A glutamate on a loop of eukaryotic translation initiation factor 5A marks this site, beside strands that expose both hydrophobic and acidic side chains. A 90-residue minibinder lays its first helix across them.

Target sequence: MADDDFTVAESGASSTFPMQCSALRKNGYVMLKGRPCKIVDMSTSKTGKHGHAKVHLVGLDIFTQKKYEDICPSTHNMNVPNVTRKDYQVIDVSDGYIGLLDDSGETREDLKVPDGDLGKEIEKKFSNGEQFVVTVMKALDEEHVVGTKVLT

Starting binder: PGPAEAKARYVAAVRQSLLVAIKTPILVGRRAARRELRKEKDAFEAERGGPGEAGKEFYREKARPVLAFLEGEERERLREMEEFIARLAA

Computed backbone of the complex, before any changes:
């Protein structure tokens, strides 16, 4: 009832954890400009009279693939999103939604066909009768299909 | 891999195939039912002055029984699958 509303607000805050900028690594995750991003480039430079290192971060939004950049002092904390990935077999595509089956036998039908080329690929593979898997990523309160895989 | 592991892989593959065969028509049927129920819900609410309490009544009296039937069918077919898989694995 009202508890879900309060939980959702606090859940957004609790879905990240702090990490020193110096502990971040390429291919890890970080919040940039309010977006969950995968770090694709990092560089460190010393600036100023005291030799304090600064890290230049370049990341791609894990959902939209937009590039974001930021510069942070190496000892400063950055927020890192808790990112999960799960693969599902596609068993239906209809009404703009994807029917998904996981390896435990549970289904879900709440995720939309993604926009753009990925969505067109999914619809084409399904209409061709191909058996394939999609990868679903979740970060914060967002959850989307982000790629396809060959079913093994 | 030994014979026991090879049998376990075979049983798991058969189980996955059966699971897809059972889950797919249930999911498709549920989507089709929801699509039709949404159409009926709109008409039901229009007759009763809009959404709100009419929408709750529609869900309780008309939508829930249909969706519960599908849930029951899913549950029974999964039970039968697990019984077959248990015999196959024995």

All structures and effects on binding here are computational predictions, not measurements. Each mutant is compared with the template, the best design so far, which stays in place unless a mutant beats it. Residues belong to the binder unless marked as the target's.

## Mutant 1: R34K

R34, on the first helix, forms a salt bridge with that glutamate, target E109. Can you predict the consequence of R34K for engagement?

Result: Probably stronger engagement, and this becomes the template. Lysine keeps the bridge and adds packing against target F6, which may outweigh the loss of R31's bridge to target E109.

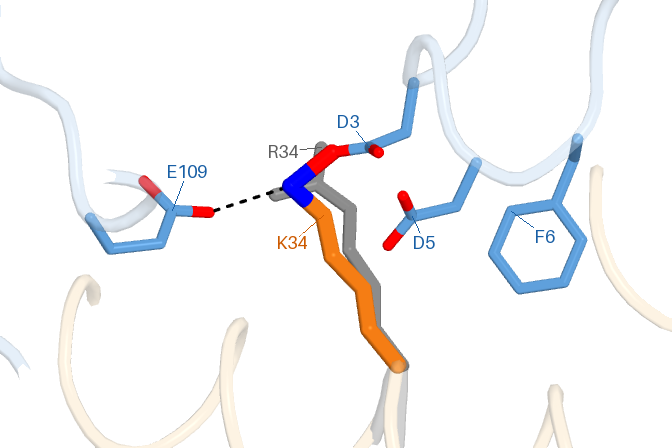
R34K with the old binder overlaid on the new pose: old side chain gray, new orange, and target D3, D5, F6 and E109 blue. Each close-up shows one of several predicted models, with close polar atoms joined by dashes; the text goes by what most predictions agree on, which may be fewer bonds.

## Mutant 2: L27V

L27, midway along the interface, rests on target I91, G99, T107 and E109. By your estimate, does L27V strengthen, weaken or preserve binding?

Result: It weakens predicted binding. Valine no longer reaches target G99, and K34 loses its salt bridge. The shorter side chain may fill this patch less well.

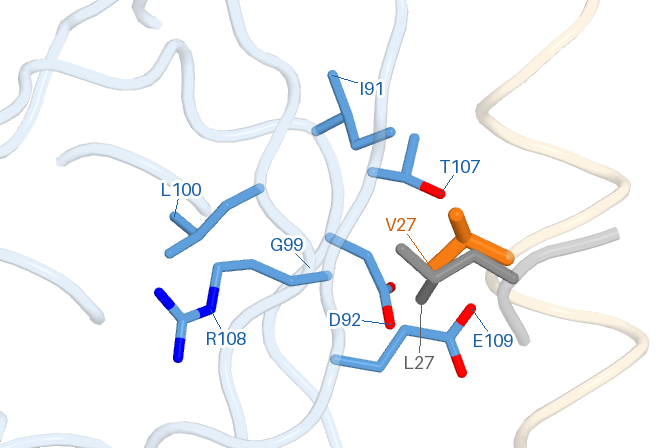
L27V beside target I91, G99, T107 and E109.

## Mutant 3: K23R

K23, a turn earlier, hydrogen-bonds to the backbone of target G105 and touches target T107. How would K23R change engagement?

Result: Modelled engagement is far weaker. Arginine keeps both contacts and adds a salt bridge to target E106, so its own contacts do not explain the drop. Some packing elsewhere disappears, including L27 against target T107.

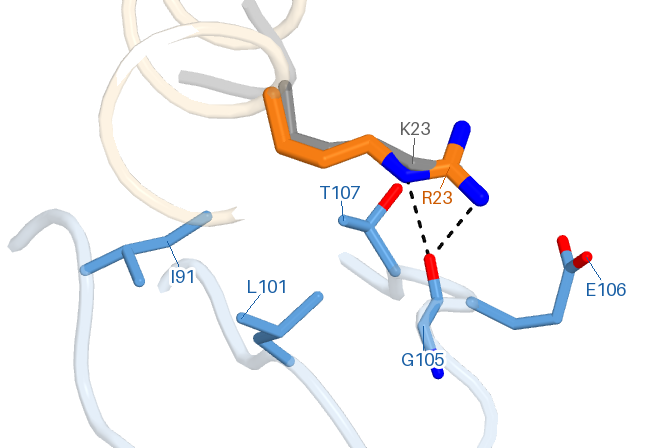
K23R beside target G105, E106 and T107.

## Mutant 4: K23Y, R35M, L37F

K23 meets target G105 and T107. Farther along the helix, R35 pairs with target D95 and L37 touches target F6. Will the target be bound less tightly after K23Y, R35M and L37F?

Result: Yes, less tightly, as computed. Y23 packs against target L101, G105 and T107 without the hydrogen bond, M35 touches target D95 without a charge to pair, and F37 has no stable contact. Any of these could contribute.

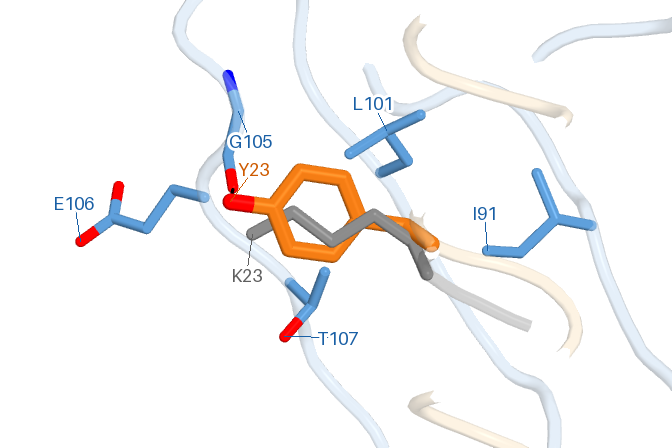
K23Y beside target L101, G105 and T107.

## Mutant 5: K23H

The flexible K23 reaches the backbone of target G105. What consequence do you predict for engagement after K23H?

Result: Probably far weaker engagement, with no reliable placement of the binder. A short, rigid histidine may be unable to make the same hydrogen bond.

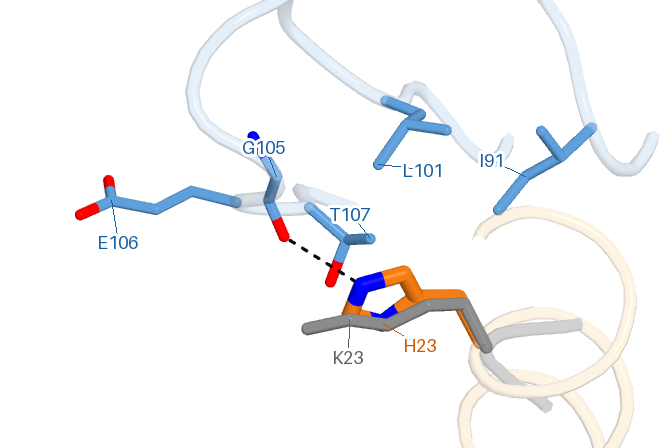
K23H beside target L101, G105 and T107.

## Mutant 6: Q16I, R30F, K34Q

On the first helix, Q16 hydrogen-bonds to target Q89 and R30 to target T107. R30 and K34 both pair with target E109, and K34 touches target F6. Would Q16I, R30F and K34Q strengthen, weaken or preserve binding?

Result: They greatly weaken predicted binding, leaving the pose uncertain. Removing two positive charges and a hydrogen-bonding amide plausibly hurts on this acidic surface, but the effects cannot be separated.

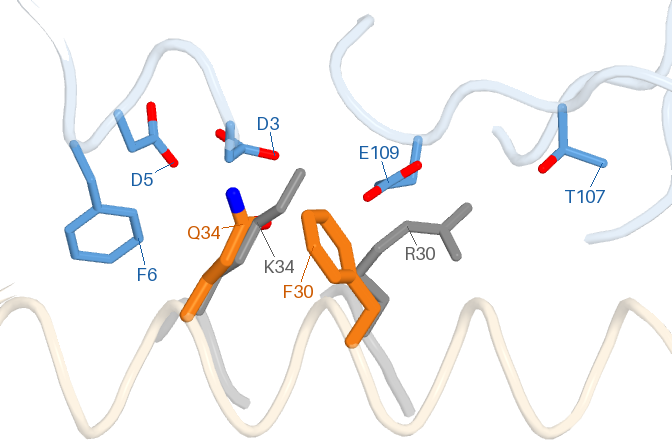
K34Q and R30F overlaid on the earlier pose, near target F6, T107 and E109.

## Mutant 7: K34R, K41R, R75E

K34 pairs with target E109 and, like K41, touches target F6. R75, on the second helix, has no stable target contact. How would K34R, K41R and R75E change engagement?

Result: Computed engagement falls sharply. No trustworthy pose emerges, so contacts cannot show whether the bulkier arginines or the charge reversal matter more.

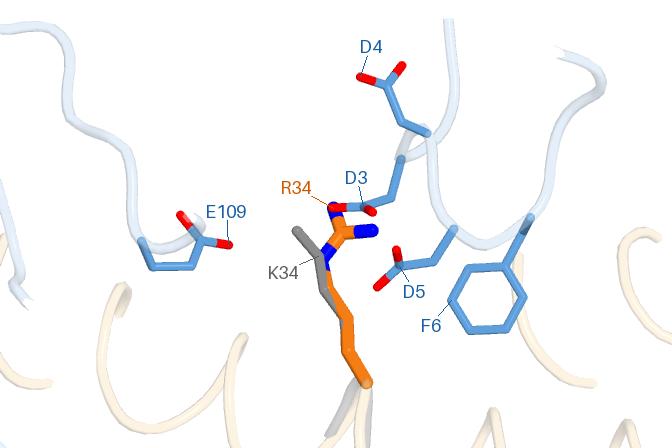
K34R overlaid on the earlier pose, near target D3, F6 and E109.

## Mutant 8: L37W

L37 makes a hydrophobic contact with target F6. Will the target be held less tightly after L37W?

Result: Yes, a looser hold is predicted. Tryptophan finds no lasting contact, and A63 also loses target F6. The large ring may not fit where leucine does.

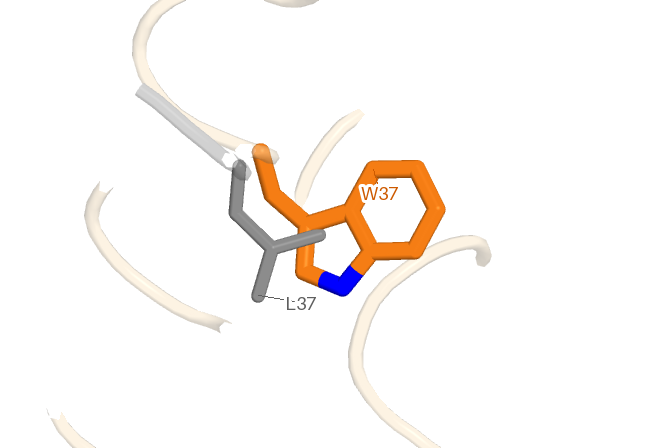
L37W with the old binder overlaid on the new pose and no target residue close enough to draw.

## Mutant 9: F58W

F58, on the second helix, only grazes target F6. Can you predict what F58W does to engagement?

Result: Probably weaker engagement. W58 has no stable target contact, and K34 and L37 both lose target F6, suggesting that the added bulk disturbs nearby packing.

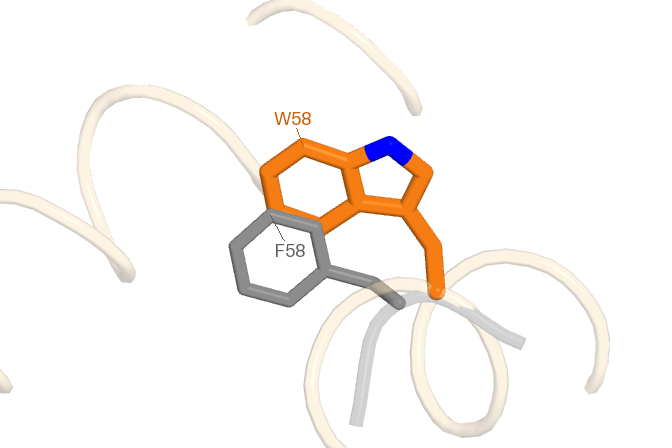
F58W with the old binder overlaid on the new pose and no target residue within drawing range.

## Mutant 10: L19S

L19, on the first helix, lightly brushes target L101 and G105. What is your best estimate: does L19S strengthen, weaken or preserve binding?

Result: It greatly weakens modelled binding, and the binder cannot be placed with confidence. Such light contacts hardly explain this, though a small polar serine may destabilize the helix or uncover hydrophobic surface.

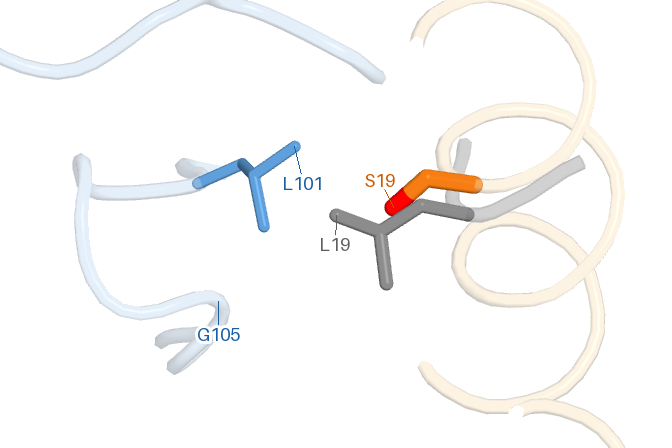
L19S beside target L101 and G105.

## Mutant 11: R31L

R31 forms a salt bridge with target D92, hydrogen-bonds to target S94 and lies against target Y97 and E109. How would R31L change engagement?

Result: Expected engagement is much weaker, with no dependable pose. Leucine can make neither polar interaction and probably suits these acidic surroundings poorly.

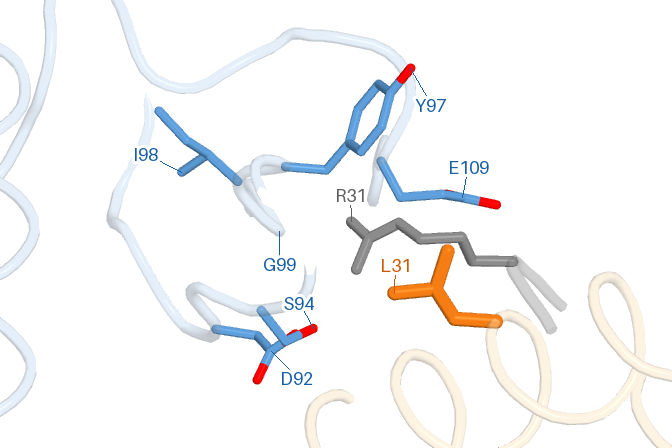
R31L beside target D92, S94, Y97 and E109.

## Mutant 12: K23Q

K23 lies against target T107 and donates a hydrogen bond to the backbone of target G105. Will binding be less tight after K23Q?

Result: No, it is predicted to be tighter, and this becomes the template. Glutamine keeps both contacts and adds target L101, while R15 gains a hydrogen bond to the backbone of target D103. A slim, neutral donor seems to fit better than a charged group or a ring.

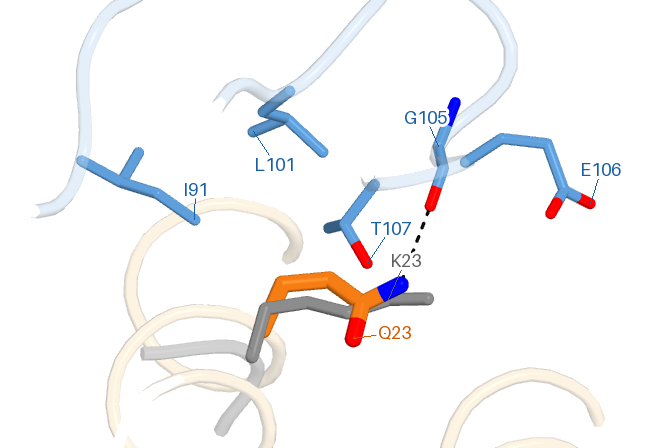
K23Q beside target L101, G105 and T107.

## Mutant 13: K34R

K34 now hydrogen-bonds to the backbone of target D3, besides contacting target F6 and E109. What do you predict for engagement after K34R?

Result: Probably weaker engagement. Arginine keeps only the salt bridge, and L37 loses target F6. As in mutant 1, lysine appears to accommodate the target's N-terminal segment better.

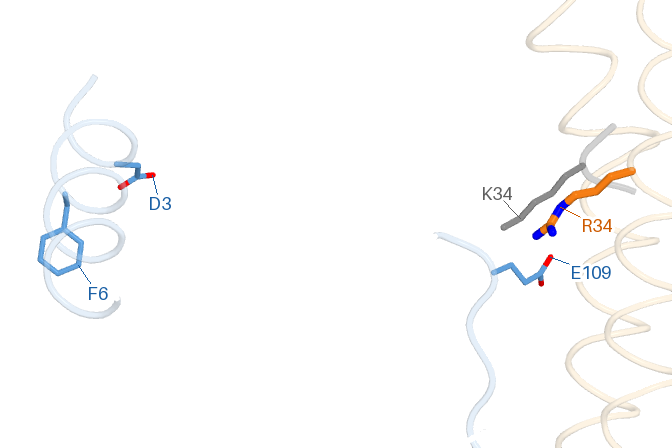
K34R beside target D3, F6 and E109.

## Mutant 14: L27E

In this template, L27 covers target I91, D92, G99 and T107. Would you estimate that L27E strengthens, weakens or preserves binding?

Result: It weakens computed binding severely, and no convincing pose remains. A likely cause is the negative charge placed on a hydrophobic patch flanked by target D92 and E109.

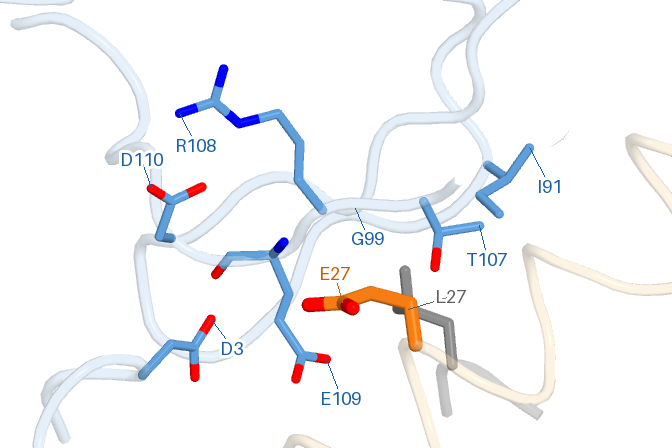
L27E overlaid on the earlier pose, near target I91, G99, T107 and E109.

## Mutant 15: L27V, K34R, A63L

L27 covers the patch around target I91, K34 contacts target D3, F6 and E109, and A63 touches target F6 from the second helix. How would L27V, K34R and A63L change engagement?

Result: They strengthen predicted engagement, and all three enter the template. V27 keeps target I91 and T107, R34 keeps its salt bridge, and L63 has no stable target contact. Several contacts with target F6 vanish, while V20 gains target L101 and R31 gains target D95. L27V and K34R each fare worse alone, so context seems to matter, but A63L is never tested separately and cannot take sole credit.

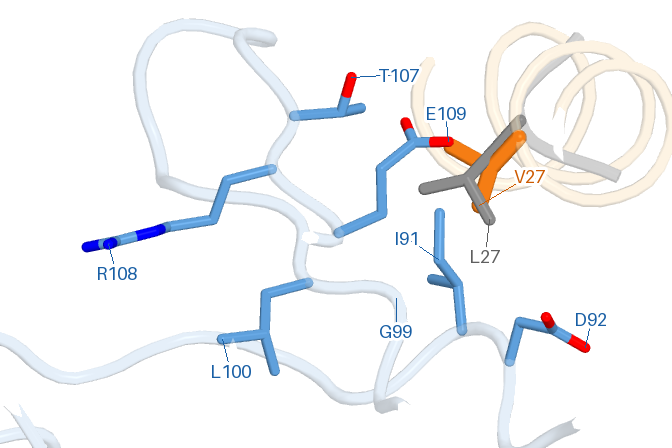
L27V beside target I91, D92, G99 and T107.

## Mutant 16: V27Y

V27 sits against target I91 and T107. Will the target be bound less tightly after V27Y?

Result: Yes, far less tightly, by prediction. Tyrosine spreads over target I91, D92, G99 and E109, but V28 loses target D92, and R31 loses target D95 and its hydrogen bond to the backbone of target E109. The ring may crowd its neighbours out of position.

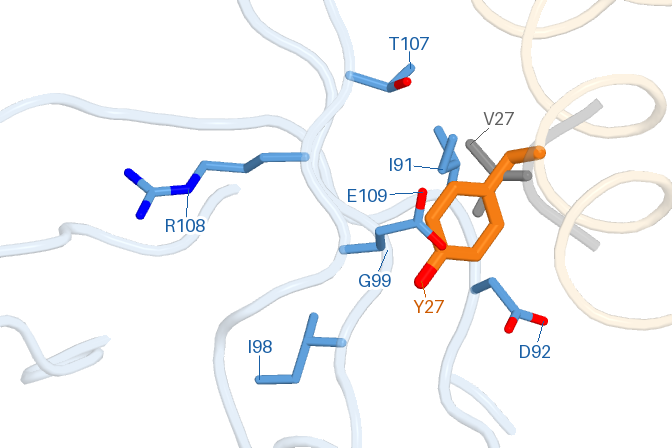
V27Y beside target I91, D92, G99 and E109.

## What this target wants

The best design is mutant 15, which differs from the start by K23Q, L27V and A63L and is predicted to bind far better.

Final binder: PGPAEAKARYVAAVRQSLLVAIQTPIVVGRRAARRELRKEKDAFEAERGGPGEAGKEFYREKLRPVLAFLEGEERERLREMEEFIARLAA

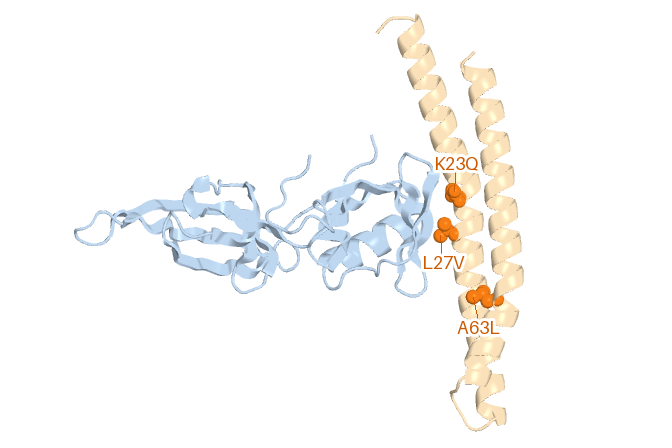
The final complex, target pale blue and binder pale orange, with the side chains changed by K23Q, L27V and A63L as orange spheres.

The predictions favor an interface carried by the first helix. Aliphatic side chains at 19, 20 and 27 cover the surface around target I91, L101 and G105. Position 27 takes leucine, or valine in the final combination. Hydrogen bonds come from R15, Q16 and Q23, and glutamine is the best residue tried at 23.

They also favor positive side chains facing the target's acids: R30 and R34 at target E109, R35 at target D95, and R31 between those two acids. Lysine beats arginine at 34 in single comparisons, although the best design does without its contact to target F6.

The predictions argue against serine at 19, arginine or histidine at 23, glutamate or tyrosine at 27, leucine at 31, and tryptophan at 37 or 58.